Designing an antibody Fv against a putative Fis family transcriptional regulator from Mariprofundus ferrooxydans

Target sequence: MPDETRRQRVLVVDDDPVQLEYYMAVLESDYDVMTAHSINDAIEMLRRGTPVDALASDMYLGRGRSGIDLLAWVGEHQPDLITRFVIISGNPVVDTGAYSVRVIMKPVDPGELLQSVSMLLEQGPEQTITAG

Starting Fv, VH and VL: VH: EVQLVESGGGLVQPGGSLRLSCAASGFIFPDDDDHWVRQAPGKGLEWVGLIFPYPDIKIYDPKFQDRATISADNSKNTAYLQMNSLRAEDTAVYYCARYDDHHFEYWGQGTLVTVSS VL: DIQMTQSPSSLSASVGDRVTITCRASRDTGFPLNWYQQKPGKAPKVLIYYASSLAEGVPSRFSGSGSGTDYTLTISSLQPEDFATYYCLQFVKGQFTFGQGTKVEIK

Backbone model:
Amino acid sequence: MPDETRRQRVLVVDDDPVQLEYYMAVLESDYDVMTAHSINDAIEMLRRGTPVDALASDMYLGRGRSGIDLLAWVGEHQPDLITRFVIISGNPVVDTGAYSVRVIMKPVDPGELLQSVSMLLEQGPEQTITAG
Amino acid sequence: EVQLVESGGGLVQPGGSLRLSCAASGFIFPDDDDHWVRQAPGKGLEWVGLIFPYPDIKIYDPKFQDRATISADNSKNTAYLQMNSLRAEDTAVYYCARYDDHHFEYWGQGTLVTVSS
Amino acid sequence: DIQMTQSPSSLSASVGDRVTITCRASRDTGFPLNWYQQKPGKAPKVLIYYASSLAEGVPSRFSGSGSGTDYTLTISSLQPEDFATYYCLQFVKGQFTFGQGTKVEIK
Repeated sequence: MPDETRRQRVLVVDDDPVQLEYYMAVLESDYDVMTAHSINDAIEMLRRGTPVDALASDMYLGRGRSGIDLLAWVGEHQPDLITRFVIISGNPVVDTGAYSVRVIMKPVDPGELLQSVSMLLEQGPEQTITAG
Repeated sequence: EVQLVESGGGLVQPGGSLRLSCAASGFIFPDDDDHWVRQAPGKGLEWVGLIFPYPDIKIYDPKFQDRATISADNSKNTAYLQMNSLRAEDTAVYYCARYDDHHFEYWGQGTLVTVSS
Repeated sequence: DIQMTQSPSSLSASVGDRVTITCRASRDTGFPLNWYQQKPGKAPKVLIYYASSLAEGVPSRFSGSGSGTDYTLTISSLQPEDFATYYCLQFVKGQFTFGQGTKVEIK
């Protein structure tokens, strides 16, 4: 049998604790789910070298910070994760800046979340053209 | 305007059951989480649990998990709390509440359950 | 499982007094604490979220501070409408836990 015993790890970032429980409950049967409740906590986990296979971040992370700010940090410091990143937004118009990433609309459908994460994890490394 | 209205309280015998309703109005989408919080007379607030009606995810405080069931009917914009094997310490005002903007923004008026022989 | 301890359990104060209520969590949960006010016969009302952010419509005499395990609610100059019971609220691992409450009474 191929070695598929390691569960892939998904980091979910949202400053709303109830929303984090929702995402965890949807994802935990398929993935090893980690949560961060702020951009600083997410960055600290990533900077520390915590293995993360995919990221899902809410668009608004409180205190004037956003999922786009996290995306920009990832692009600068761990660019291999850009193809493994999805934004969750209640706004249908999302400017993701220099990077093209998938956007999930709120309210978050469980099937859509699972499918989006599955698609992220199936992607190989891609070169991302920086716009500027 | 968001409104939450609990109903179904009253006098219940020990060992009996309660079934409370929380009817919501003023929400556009029925998939919002619903929480139950209770307060015994002269005592503090106690969180019982929550439901995300879609896809029917329920989370309870462990002290209630064996005898409480939270459910929802999105077509009626209503959540329910069922508790069985009631005891005197279950006498309380039961509130439903919605968590929004990082706190419990919306609360019902509460419904009183009295467990007494 | 987290324990939330408020101090004091009750206090007596006069209009104009500065009132300080503390809430201690048994451990750091990572989530900032909320404060709620409850008047007799009414549902609770949020005062403070994120430990220190004032909820909409709440008077500026209310303030919150603290982090980690120790949090404080302060009323800078107590008003007649502030005689109530105050609760802190914390979240950890899918559960909400209220403190036991602090009753603020007229001296």

The site centred on a target helix bearing Pro17, Val18, Glu21, Tyr22 and Ala25, flanked by Asp15, Asp16, His37 and Pro110. Numbering is sequential along each chain, and residues without a VH or VL label belong to the target. Structures and binding effects alike were computed estimates, never measurements. Each variant was built on and compared with the incumbent, the best design up to that point.

1. With VL S52D + V92D installed, the Fv was predicted to be a superior binder and became the incumbent. VL Ser52 in CDR-L2 had no steady partner, whereas the aspartate formed a salt bridge with Arg63. VL position 92 made no steady contact before or after, so the charge pair was the likelier cause, though it was not tested alone.

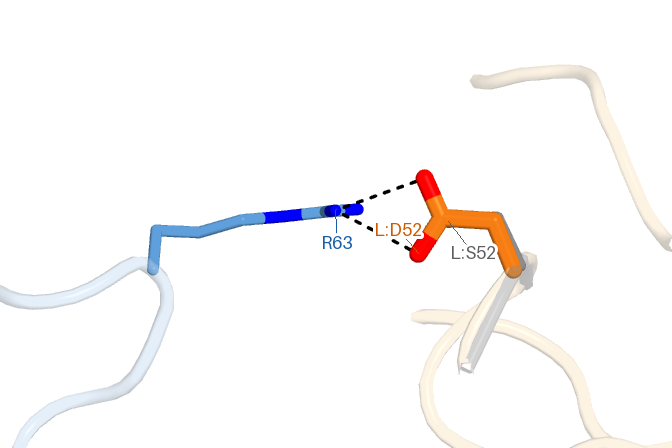
VL S52D beside Arg63, with the old binder laid onto the new pose; old side chains are gray, new ones orange and target residues blue. These views use one predicted model apiece and draw its polar contacts as dashes; the discussion ignores those that don't recur across predictions.

2. Predicted binding by the VH Y99F + VL F31W variant resembled the incumbent's, and it was not kept. Without its hydroxyl, VH Phe99 in CDR-H3 still packed against Asp16, Pro17 and Val18. The larger VL Trp31 in CDR-L1 retained Pro17, Leu20 and His37 and reached Asp15 and Asp16, to no evident advantage.

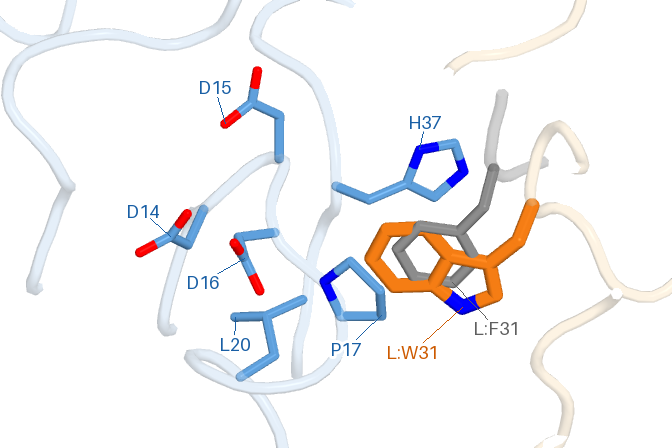
VL F31W with Asp15, Asp16, Pro17, Leu20 and His37.

3. VH H102A + VL G30D was expected to weaken the complex. VH His102 had hydrogen-bonded to Asp15 and rested against Asp16, while alanine only grazed Asp15. VL position 30 lost its backbone hydrogen bond to His37, and the pose moved. Either missing bond could have mattered.

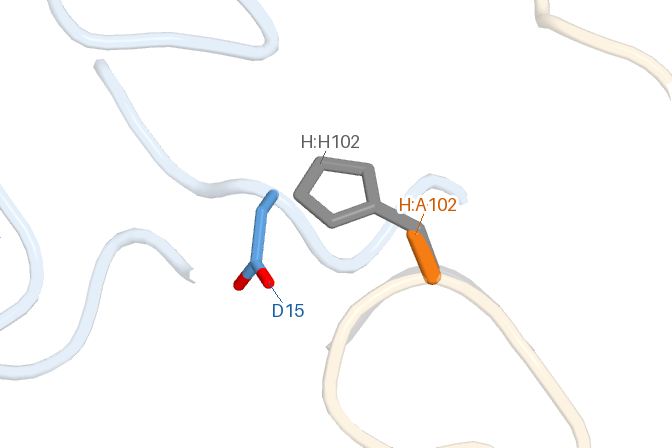
VH H102A near Asp15, with the old binder laid onto the new pose.

4. Following VH F52E + Y54L, predicted binding was greatly reduced. VH Phe52 in CDR-H2 had covered Val18, Glu21 and Tyr22, and VH Tyr54 had lain against Pro110. In a shifted pose, both replacements hydrogen-bonded to Gln19 instead, and VH Glu52 and VH Asp33 sat near the like charge of Asp16. Trading an aromatic ring for an acid on this already acidic surface was the probable liability.

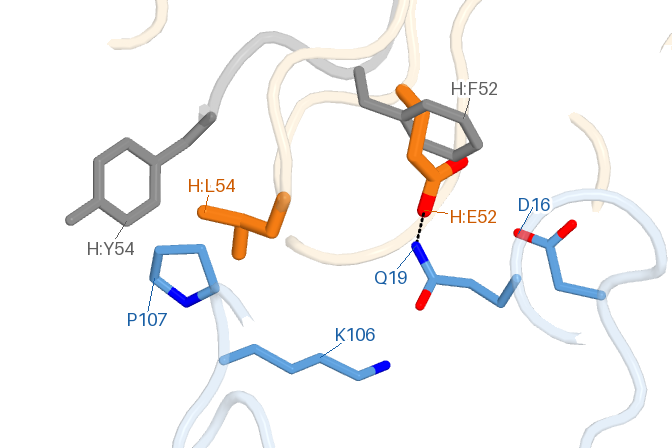
VH F52E + Y54L with Asp16, Gln19, Lys106 and Pro107, the old binder laid onto the new pose.

5. For predicted binding, VH Y54W + VL F31W was inconsequential, and the incumbent stayed. VH Trp54 added Asp109 to its Pro110 contact, and VL Trp31 again reached Asp15 and Asp16. However, VL Tyr50 lost its hydrogen bond to Asp15 and VL Phe91 left Glu21, perhaps cancelling any gain from the larger rings.

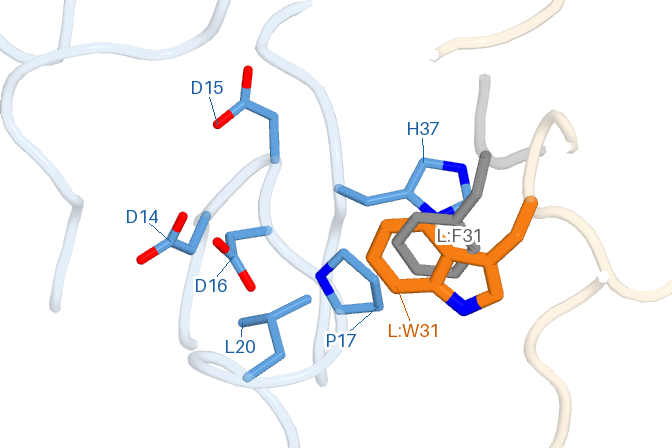
VL F31W among Asp15, Asp16, Pro17, Leu20 and His37.

6. With VH F52L + Y99N installed, the Fv was modelled as an inferior binder. VH Leu52 kept Val18 and Tyr22 but not Glu21, and VH Asn99 merely brushed Asp16, abandoning Pro17 and Val18. The pose shifted and VH His102 lost its packing on the aspartates. The smaller side chains probably covered the helix less well than the rings had.

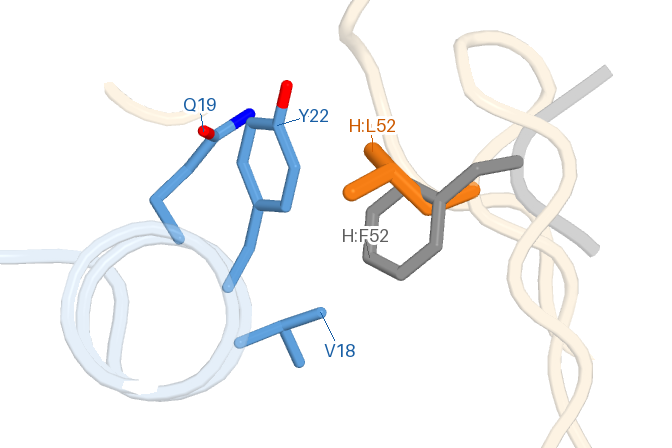
VH F52L with Val18, Gln19 and Tyr22, the old binder laid onto the new pose.

7. Computed binding by the VH F29I + H102G variant trailed the incumbent's. VH position 29 in CDR-H1 moved from Pro107 to Tyr60, and VH Gly102 could bond to Asp15 only through its backbone. In the altered pose, CDR-H2 gave up contacts with Tyr22, Ala25 and Pro110. The two changes could not be separated.

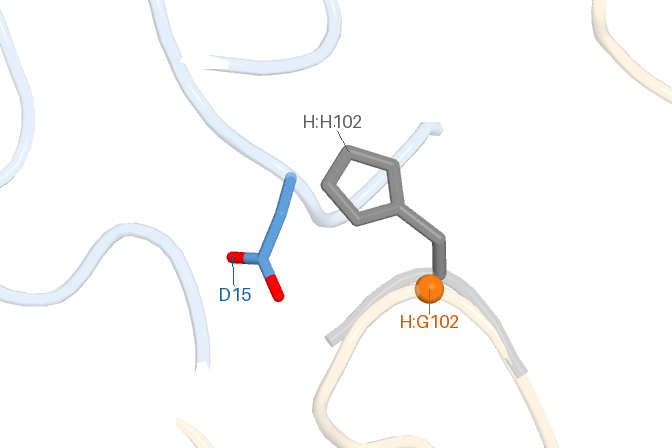
VH H102G near Asp15, with the old binder laid onto the new pose.

8. VL G94N + F96V was expected to weaken the complex severely. In CDR-L3, VL Gly94 had lightly touched Glu21 and VL Phe96 had packed against Val18. The variant could not be placed on the target with confidence, leaving no new contacts to explain the result.

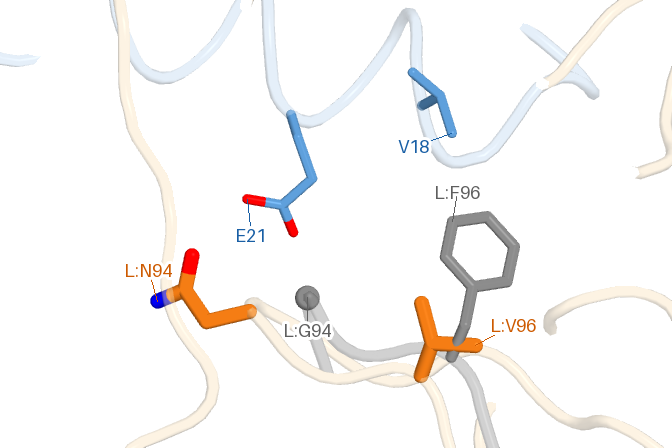
VL G94N + F96V with Val18 and Glu21.

9. Following VH I57V + VL D52I, predicted binding was reduced. The shorter VH Val57 still reached Ala25, but VL Ile52 could not replace the salt bridge to Arg63 and made no steady contact. Together with the first variant, this suggested that the charge pair was worth keeping.

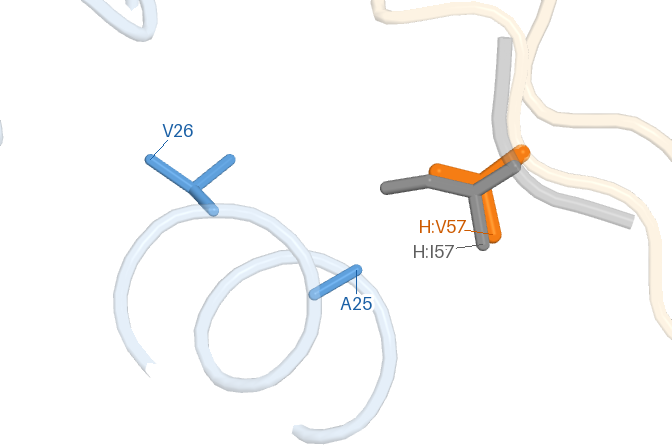
VH I57V beside Ala25 and Val26.

10. For predicted binding, VH D33S + Y54I was beneficial, and this variant became the incumbent. VH Ser33 grazed Val18 just as the aspartate had, and VH Ile54 lacked the tyrosine's steady contact with Pro110. The gains appeared in CDR-H1, where VH Pro30 packed against Pro107 and Asp109, and VH Asp31 hydrogen-bonded to Gln19. Removing a negative charge near an acidic surface may have let that loop settle, although neither change was isolated.

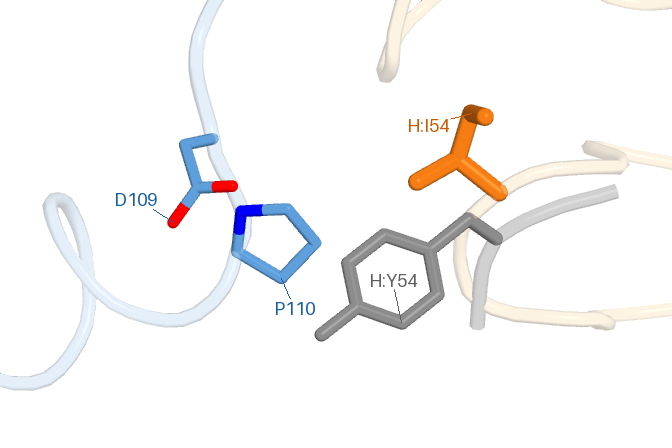
VH Y54I with Asp109 and Pro110.

11. With VL P32Y installed, the Fv was predicted to be an equivalent binder and was not kept. The tyrosine reached Pro17, where the proline had made no steady contact. Meanwhile VL Phe31 lost Pro17 and Leu20, and VL Gly30 lost its bond to His37, so the new ring apparently gained only at its neighbours' expense.

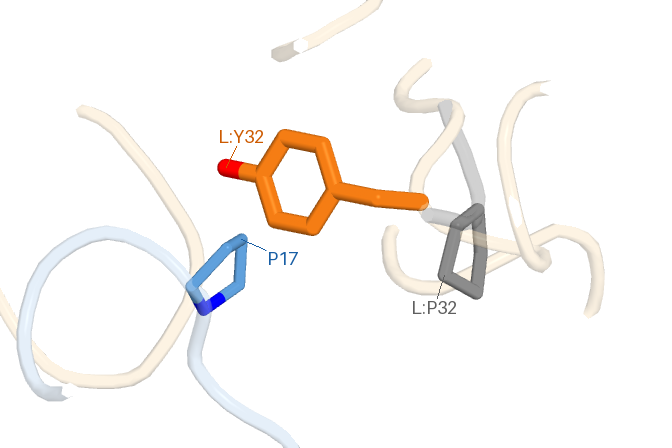
VL P32Y beside Pro17.

12. Modelled binding by the VH H102G + VL P32Y variant fell behind the incumbent's. VL Tyr32 again met Pro17, while VH Gly102 kept a backbone bond to Asp16 but lost the histidine's packing and its hydrogen bond to Asp15. Since VL P32Y alone had been neutral, the missing histidine was the likely cause.

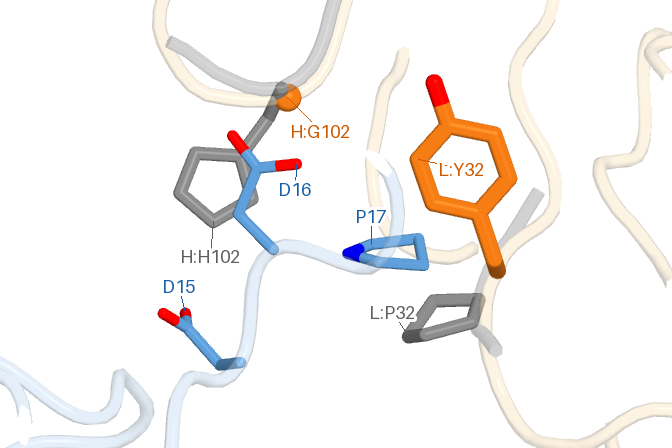
VH H102G + VL P32Y with Asp15, Asp16 and Pro17.

13. VH S33H was expected to weaken the complex. Histidine packed more fully against Val18 than serine had, but VH Pro30 left Pro107 and Asp109, and VH Asp31 lost its bond to Gln19. The added bulk seemed to disturb the seating of CDR-H1.

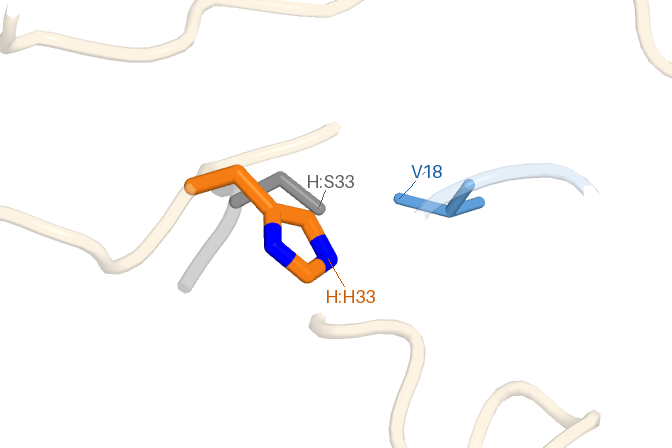
VH S33H beside Val18.

14. Following VH S33K, predicted binding was sharply reduced. Where serine had just touched Val18, lysine formed a salt bridge with Asp16, but the pose shifted and CDR-H1 lost contacts with Pro107, Asp109 and Gln19. Complementary charge apparently could not pay for a long side chain here.

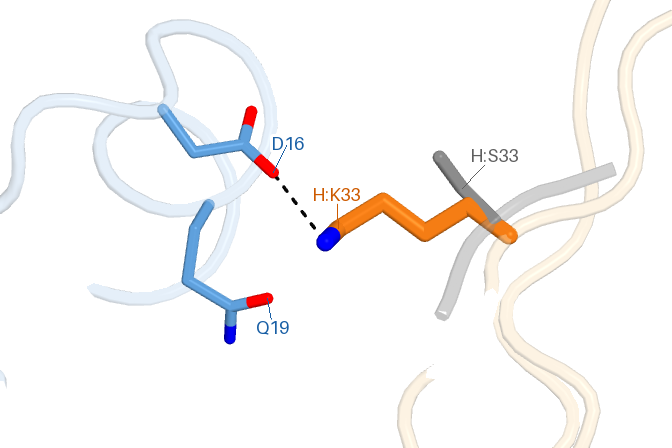
VH S33K with Asp16 and Gln19, the old binder laid onto the new pose.

15. For predicted binding, VL F96Q made little difference, and the incumbent stayed. Glutamine retained only a slight touch of the phenylalanine's Val18 contact, while VL Tyr50 gained hydrogen bonds to His37. The ring thus seemed dispensable, so its loss alone probably did not explain variant 8.

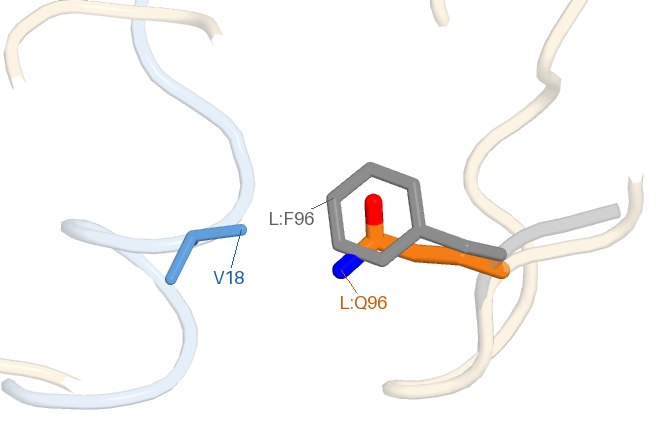
VL F96Q beside Val18.

16. With VL G94P installed, the Fv was predicted to be a superior binder and became the incumbent. Proline made no steady contact where glycine had grazed Glu21, but the adjacent VL Lys93 now formed a salt bridge with that glutamate. VL Tyr50 also gained packing on Gly62 and lost a backbone bond to Arg63. Proline restricts the backbone and may have held CDR-L3 in a shape that presented the lysine.

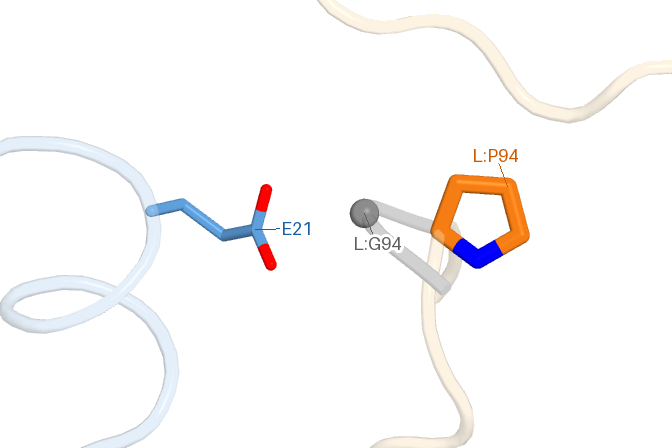
VL G94P near Glu21.

17. Computed binding by the VH F52G + Y99H variant trailed the incumbent's by a wide margin. VH Phe52 had covered Val18, Glu21 and Tyr22, and VH Tyr99 had packed against Val18 and hydrogen-bonded to Asp16. No reliable pose emerged. Removing the VH 52 side chain plausibly left a gap over the helix, but the histidine may have contributed too.

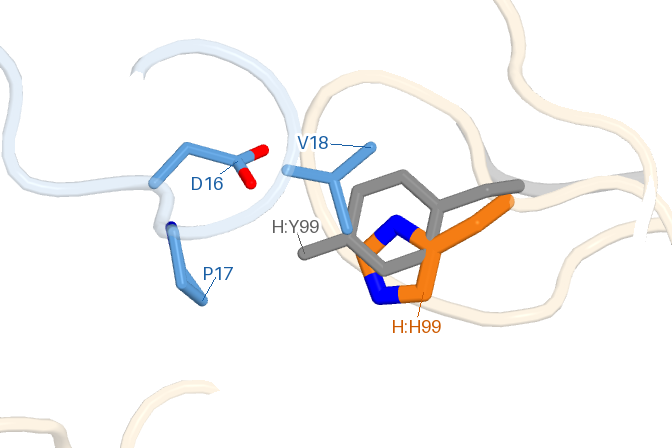
VH Y99H with Asp16, Pro17 and Val18, the variant laid onto the earlier design's pose.

The best design was variant 16, carrying VH D33S + Y54I and VL S52D + V92D + G94P. It was predicted to bind far better than the starting Fv, with a confidently modelled interface.

Final Fv: VH: EVQLVESGGGLVQPGGSLRLSCAASGFIFPDDSDHWVRQAPGKGLEWVGLIFPIPDIKIYDPKFQDRATISADNSKNTAYLQMNSLRAEDTAVYYCARYDDHHFEYWGQGTLVTVSS VL: DIQMTQSPSSLSASVGDRVTITCRASRDTGFPLNWYQQKPGKAPKVLIYYADSLAEGVPSRFSGSGSGTDYTLTISSLQPEDFATYYCLQFDKPQFTFGQGTKVEIK

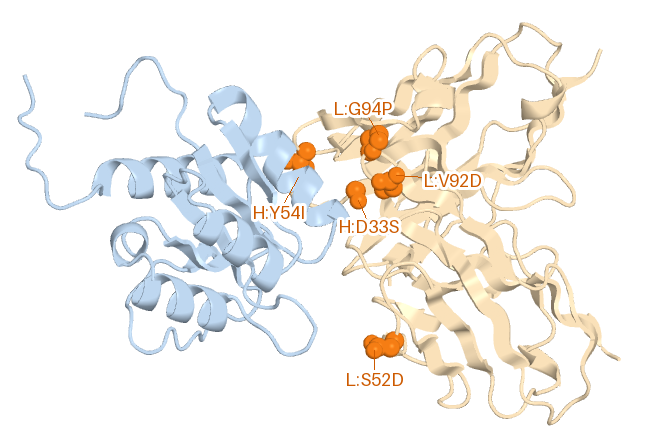
The whole final complex, with the target pale blue, the binder pale orange and side chains that differ from the start as orange spheres.

The predictions favored aromatic cover of the target helix, with phenylalanine at VH 52 over Val18, Glu21 and Tyr22, and tyrosine or phenylalanine at VH 99 beside Val18, though both positions were only tested in paired changes. Around that core they favored polar partners: histidine at VH 102 for Asp15, aspartate at VL 52 for Arg63, and lysine at VL 93 for Glu21, supported by proline at VL 94. A small, neutral serine at VH 33 went with CDR-H1 resting on Gln19, Pro107 and Asp109.

Larger rings at VL 31, VL 32 and VH 54 brought no predicted gain, and VL 96 tolerated glutamine. The predictions argued against bulk at VH 33, an acid or smaller side chain at VH 52, and removal of VH His102 or VL Asp52. A new contact seemed worthwhile only when the neighbouring loops kept their hold on the target.